# Side-chain changes in a minibinder against a helix-turn-helix regulator

The target was a helix-turn-helix transcriptional regulator from Fastidiosibacteraceae.

Target sequence: MSISKNKLSAAQAISEITGHLYFGDMVKSLRMCDNISQAEMARSIGISRQYLCNIESGERKADVELALKFAEYLKHPKEFFISRLLEDQLYTAGLDYTITLKAS

Starting binder sequence: NSEEEALEKIKELAIEVENLAKELESGELTEESIEKLKDKTYEVWDEVDEDNPDYKWILKYLLFRLKQIYQDFKKKQ

Computed backbone of the complex, before any changes:
């Protein structure tokens, strides 16, 4: 596993237009675009609907384990989801890095 | 190259979505404008590499924004 600063992600590239897109924005966008309710997703993953709501709004931080469950449910690559989680945490700390994870 | 071209199109789509939100506020928005931008977003979706989750999720974000704009447009009618 390696972490390196690289070219901007698409989200970083459009942030001047949209503002910063947080991890919760990604989760909400992917869920809502597929017409999945918070209740159904939360039930499938094994968390409360309010907990999912708080993650999507940014009131609560997801950990790596939860992010992996999101990636599986939403059918997106796990490395991508974890990279976006870590990038968002670094952004909150004032660090503007792009993270790419690869599994061997 | 095609990756740079796709990113520029995504930036253009993001700008157009923000413009539609302004048109909604001003009362100038039409249903046709929303549908055309949705179609354009799907065209870009078809041009993006199937293995590019970075661009794909941003396109879903833009479609989500268009869905919200459409719902608000219908409430004003």
């Amino acid at each position: 596993m390696s972490i390196s600063k690289n070219k901007l992600s698409a989200a970083q590239a459009i942030s001047e237009i949209t503002g910063h897109l947080y991890f919760g924005d990604m989760v909400k966008s992917l869920r809502m675009c597929d017409n999945i309710s918070q209740a159904e997703m939360a039930r499938s993953i094994g968390i409360s609907r309010q907990y999912l709501c708080n993650i999507e709004s940014g009131e609560r931080k997801a950990d790596v384990e939860l992010a992996l469950k999101f990636a599986e449910y939403l059918k997106h690559p796990k490395e991508f989801f974890i990279s976006r989680l870590l990038e968002d945490q670094l952004y909150t700390a004032g660090l503007d890095y792009t993270i790419t994870l690869k599994a061997s | 190259n095609s990756e740079e071209e796709a990113l520029e199109k995504i930036k253009e789509l993001a700008i157009e979505v923000e413009n539609l939100a302004k048109e909604l506020e001003s009362g100038e928005l039409t249903e046709e404008s929303i549908e055309k931008l949705k179609d354009k977003t799907y065209e870009v979706w078809d041009e993006v590499d199937e293995d590019n989750p970075d661009y794909k999720w941003i396109l879903k974000y833009l479609l989500f924004r268009l869905k919200q704009i459409y719902q608000d447009f219908k409430k004003k009618q």

Structures and outcomes alike were computed, not measured, with each effect inferred by comparing predicted interfaces.

## Helix 3 and its neighbors

The first mutant combined A to K at position 14, K to V at position 60 and Y to M at position 61. In binder helix 1, A14 had touched target I14 and I17. In helix 3, K60 had met target L30 and C33 and formed a salt bridge with D34, while Y61 lay against target L21 and S29. The mutant ranked far lower, leaving the starting design as the incumbent. It could not be placed reliably on the target, so contacts offered no explanation.

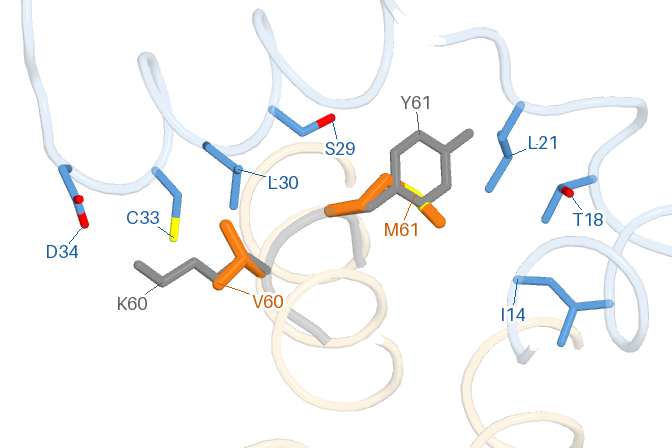
K to V at position 60 and Y to M at position 61, overlaid on the earlier pose near target L21, L30 and D34, with old side chains gray, new ones orange and target residues blue. Only one of the repeated predictions is pictured each time, with dashes for its possible hydrogen bonds; the description keeps to bonds found in a majority of the models.

F to A at position 64 removed a helix 3 ring that rested on target K28 and M32. The change was predicted to be helpful and was carried forward. Alanine touched target S29 and M32, suggesting that a small side chain let the helix settle more comfortably.

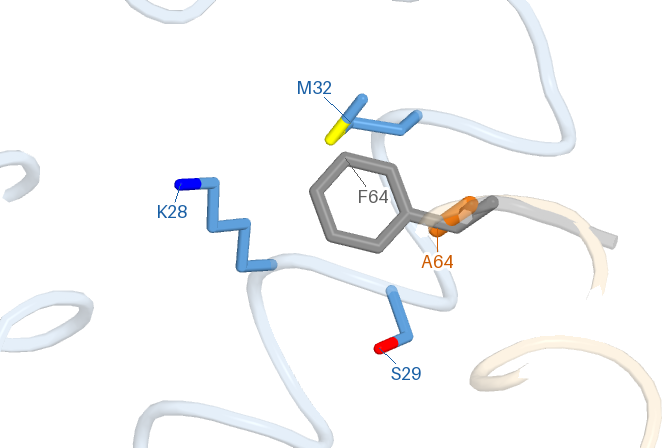
F to A at position 64, beside target K28, S29 and M32.

I to Y at position 58 altered a helix 3 residue nestled against target A10, A11 and I14. The result was a large predicted loss. Tyrosine added target F80 and a hydrogen bond to the A11 backbone, but binder K11, P53 and D54 lost contacts. The bulky ring probably disturbed the surrounding fit.

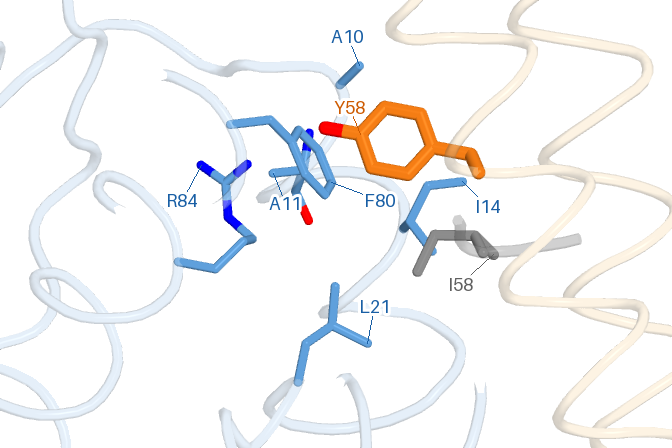
I to Y at position 58, among target A10, A11, I14 and F80.

## The N-terminal end of helix 1

L to S at position 7 replaced a leucine lying on target A10 and A13. This mutant came out behind in the prediction. Serine only grazed target A13, and although binder Y61 gained target S29, the small polar group presumably covered the alanines poorly.

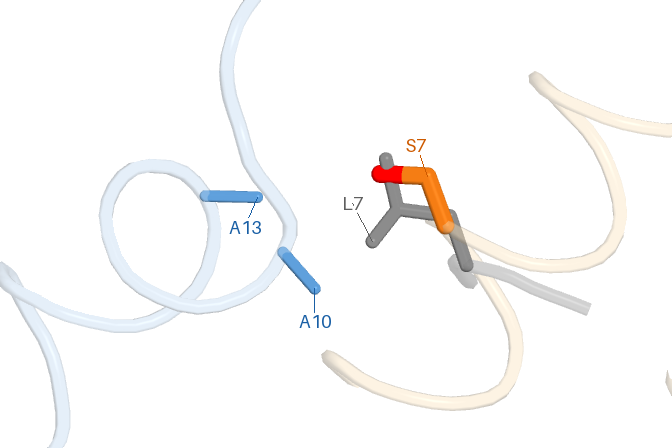
L to S at position 7, beside target A10 and A13.

E to D at position 3 shortened the salt-bridge partner of target K7. The change was predicted to be harmless, but was not kept. Aspartate made no lasting contact, implying that this peripheral charge pair contributed little.

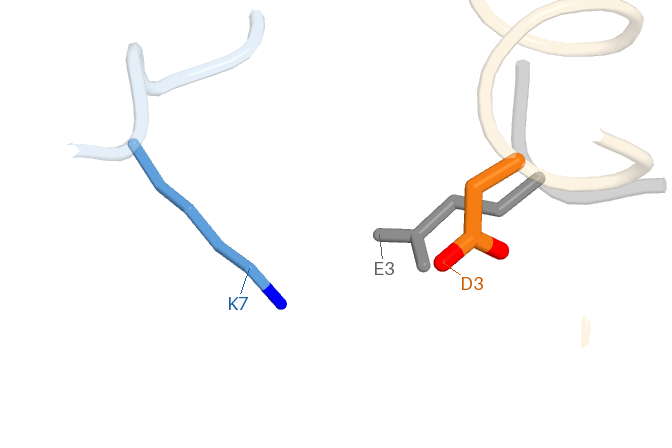
E to D at position 3, near target K7.

## The face formed by helices 1 and 3

The next mutant joined E to I at position 18, L to V at position 63 and A to H at position 64. Binder E18 had brushed target I17 and T18, L63 had brushed target C33, and A64 had sat against target S29 and M32. The combination ranked far below the incumbent. I18 met target I17, V63 had no steady partner, and H64 touched target K28, S29 and M32. Renewed bulk at position 64 was a plausible cause, though it was not isolated.

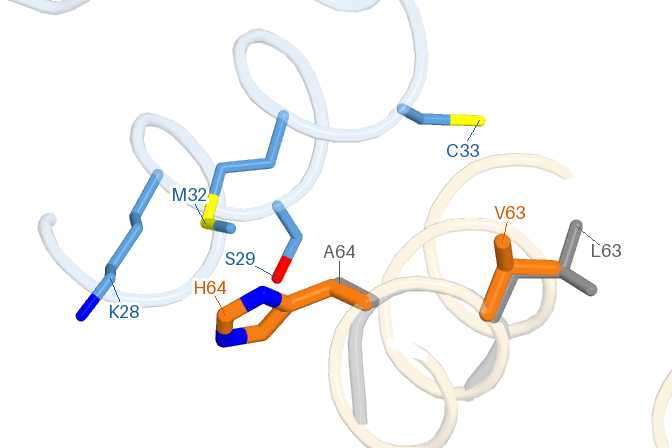
A to H at position 64 and L to V at position 63, near target K28, S29, M32 and C33.

D to N at position 54 neutralized a helix 3 residue that touched target S9, A10 and F80 and hydrogen-bonded to the A10 backbone. It was predicted to be very harmful. Asparagine lost that bond and only skimmed target A10, F80 and R84, while binder A64 left target M32. A10 lay at the start of a target helix, where exposed backbone NH groups likely favored a negative charge.

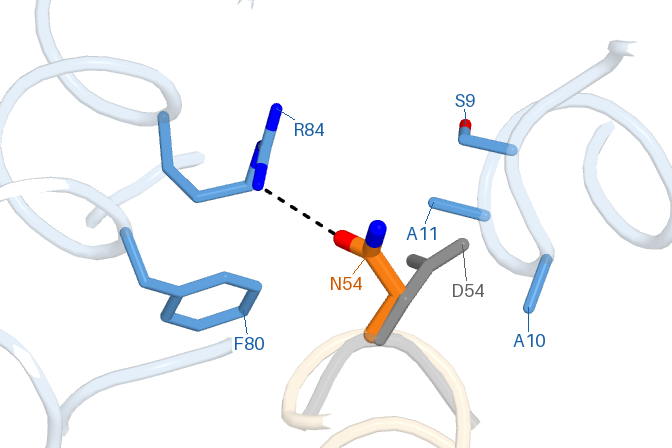
D to N at position 54, near target S9, A10, F80 and R84.

Y to T at position 61 removed the ring that leaned on target L21. The mutant came out far behind. Threonine met target S29 instead, binder W57 gained contacts, and binder D54 and A64 lost some. Threonine was probably too short to reach the leucine.

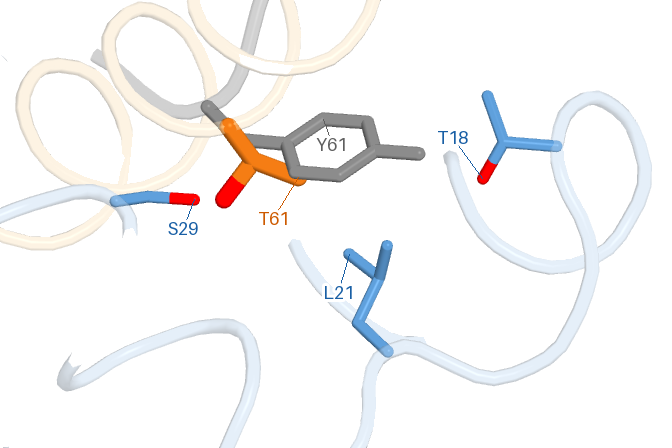
Y to T at position 61, near target T18, L21 and S29.

W to I at position 57 shrank a helix 3 side chain spanning target L21, M26 and F80. It ranked lower. Isoleucine kept target F80 but traded the others for L30 and H76, and contacts shifted along both binder helices. The broad indole apparently filled this hydrophobic patch better.

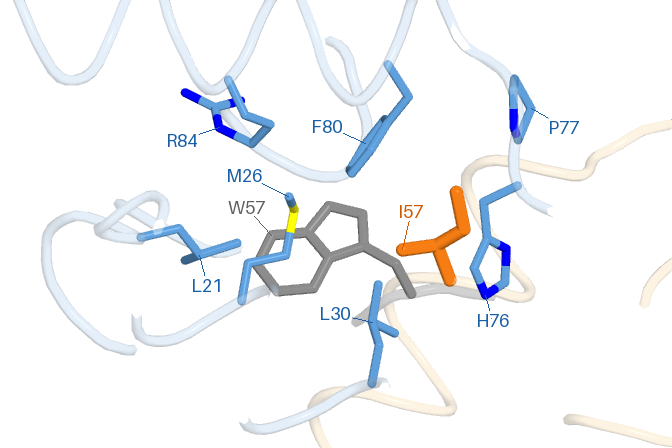
W to I at position 57, among target L21, M26, L30, H76 and F80.

A to L at position 14 enlarged a helix 1 residue that touched target I17 in the incumbent. A predicted loss followed. Leucine reached target I14 and T18, but binder L7 lost target A10 and binder K11 lost target A13, as though the added bulk had propped the helix away.

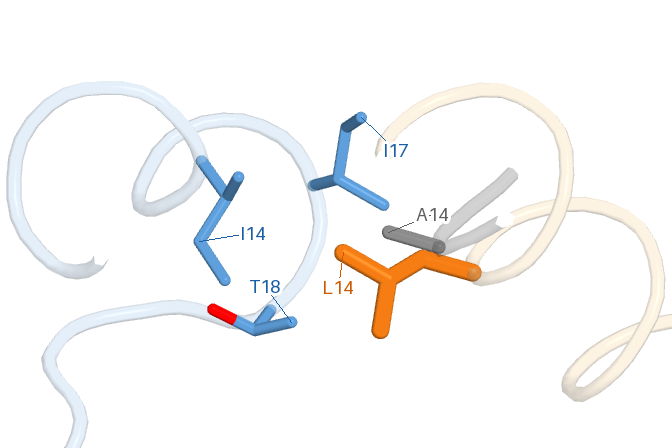
A to L at position 14, beside target I14, I17 and T18.

D to L at position 54 replaced the aspartate that bonded to the target A10 backbone and also met S9 and F80. The predicted loss was large. Leucine retained only target F80, and binder I58 lost target A10 and A11. As with asparagine, the missing carboxylate was the likely cause.

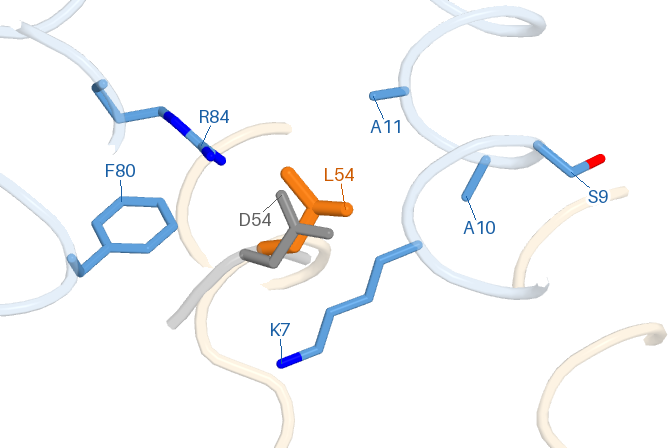
D to L at position 54, near target S9, A10, A11 and F80.

## The start of helix 3 and the adjoining core

P to Y at position 53 exchanged a proline whose only partner in the incumbent was target F80. This mutant came out far ahead and became the incumbent. Tyrosine lay across target H76, P77 and F80, while binder D54 gave up its F80 contact. The aromatic face probably suited this cluster of ring-shaped side chains.

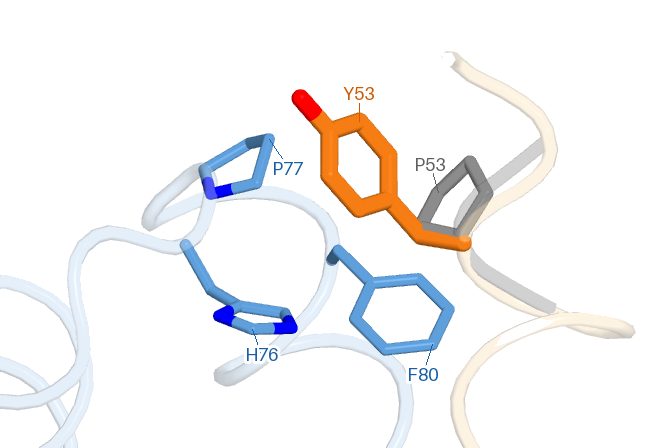
P to Y at position 53, beside target H76, P77 and F80.

I to V at position 58 trimmed the residue against target A10, A11 and I14. The ranking hardly moved, and isoleucine stayed. Valine held the same partners, while binder W57 gained target A11 and binder Y61 gained target D25. Unlike tyrosine, either compact branched residue seemed to fit.

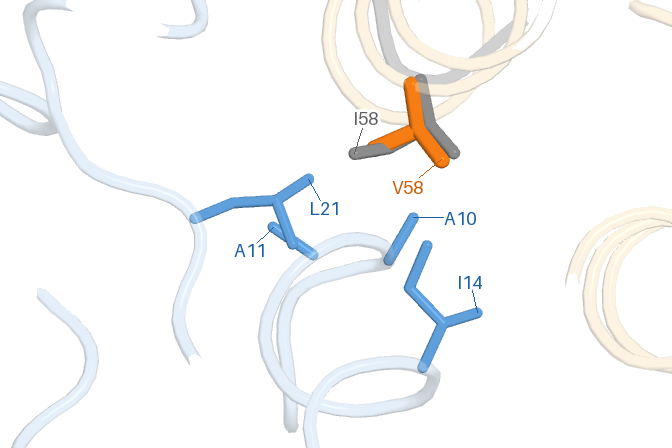
I to V at position 58, among target A10, A11 and I14.

I to V at position 15 shortened a helix 1 side chain resting on target I17. It came out about level and was not adopted. Valine still reached I17, so the extra carbon appeared dispensable.

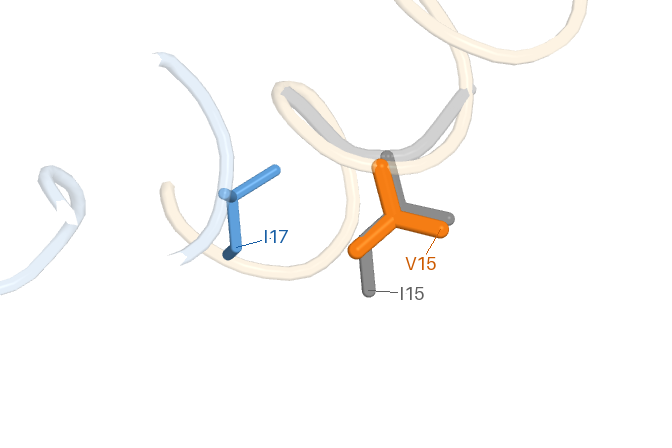
I to V at position 15, beside target I17.

## The middle and C-terminal part of helix 3

A to P at position 64 replaced the alanine against target S29 and M32. The change was predicted to be harmful. Proline made only glancing contact with target M32 and C33. Although small, it lacks a backbone NH and may have distorted the helix.

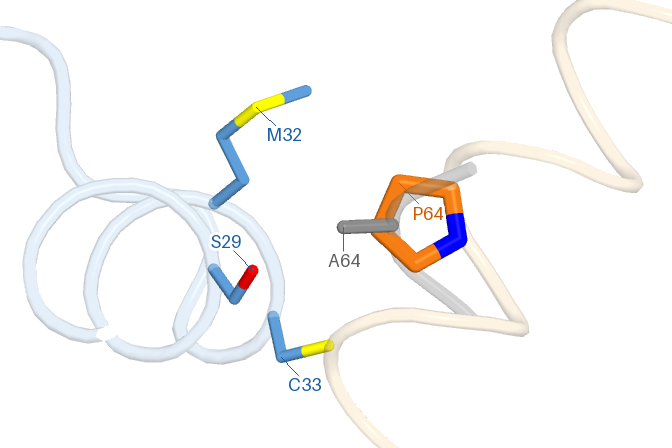
A to P at position 64, near target S29, M32 and C33.

Another mutant combined E to K at position 18, K to M at position 67 and Q to E at position 68. Binder E18 had grazed target I17 and T18, K67 had hydrogen-bonded to target N35 and the M32 backbone, and Q68 had lacked a steady partner. The mutant ranked higher, and all three changes were kept. K18 hydrogen-bonded to the target I17 backbone, M67 and E68 both touched target M32, and E68 formed a salt bridge with target K28. Charge pairing and nonpolar contact may both have helped, but no change was tested alone.

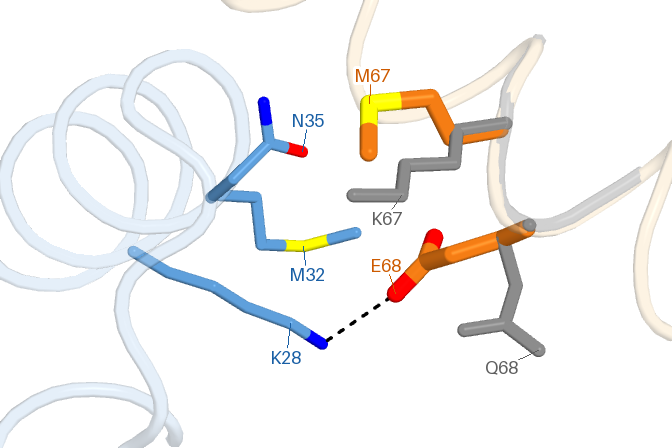
K to M at position 67 and Q to E at position 68, near target K28, M32 and N35.

Y to I at position 61 put a branched aliphatic group in place of the ring on target L21. It came out behind the incumbent. Isoleucine met target D25 and S29, and binder W57 gained target A11 and R84. Like threonine, isoleucine missed L21, suggesting that reach mattered here and hydrophobicity alone was insufficient.

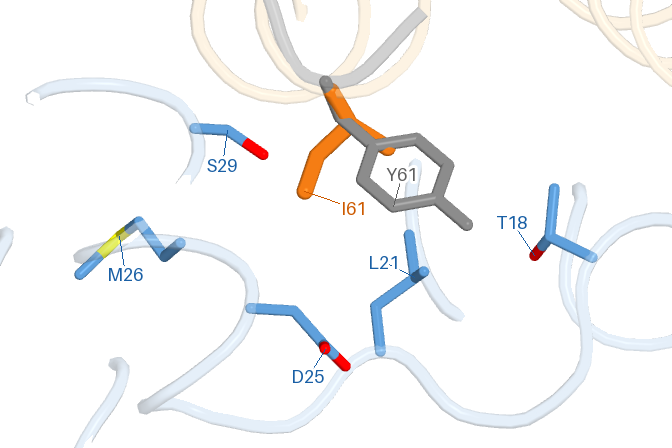
Y to I at position 61, near target L21, D25 and S29.

## The whole interface

The best design ranked far higher than the start and had a confidently predicted interface. Its new residues were K18, Y53, A64, M67 and E68.

Final binder sequence: NSEEEALEKIKELAIEVKNLAKELESGELTEESIEKLKDKTYEVWDEVDEDNYDYKWILKYLLARLMEIYQDFKKKQ

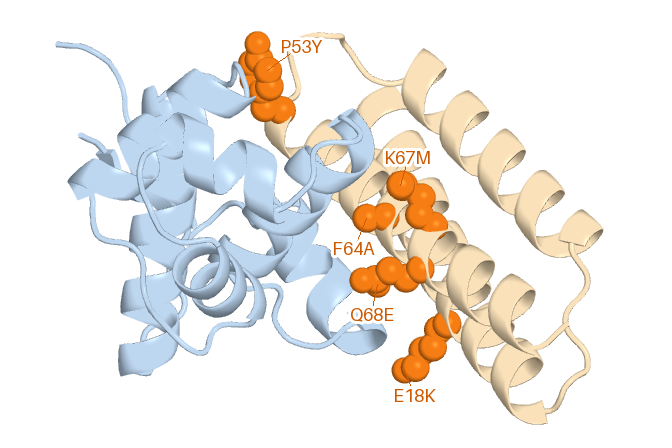
The final complex, with the target pale blue, the binder pale orange and side chains that differ from the start as orange spheres.

The predictions favored an interface carried mainly by binder helix 3, with large aromatics at three sites: Y53 on target H76, P77 and F80, W57 on target L21, M26 and F80, and Y61 on target L21. They also favored aspartate at position 54 for the target A10 backbone, isoleucine or valine at 58, and alanine at 64. On helix 1, leucine was preferred at position 7 and alanine at 14, while positions 3 and 15 tolerated shortening. Binder K18, M67 and E68 were favorable as a set.

The predictions argued against removing the carboxylate at position 54, shrinking the rings at 57 or 61, adding bulk at 14, 58 or 64, placing a small polar residue at 7, and putting proline at 64.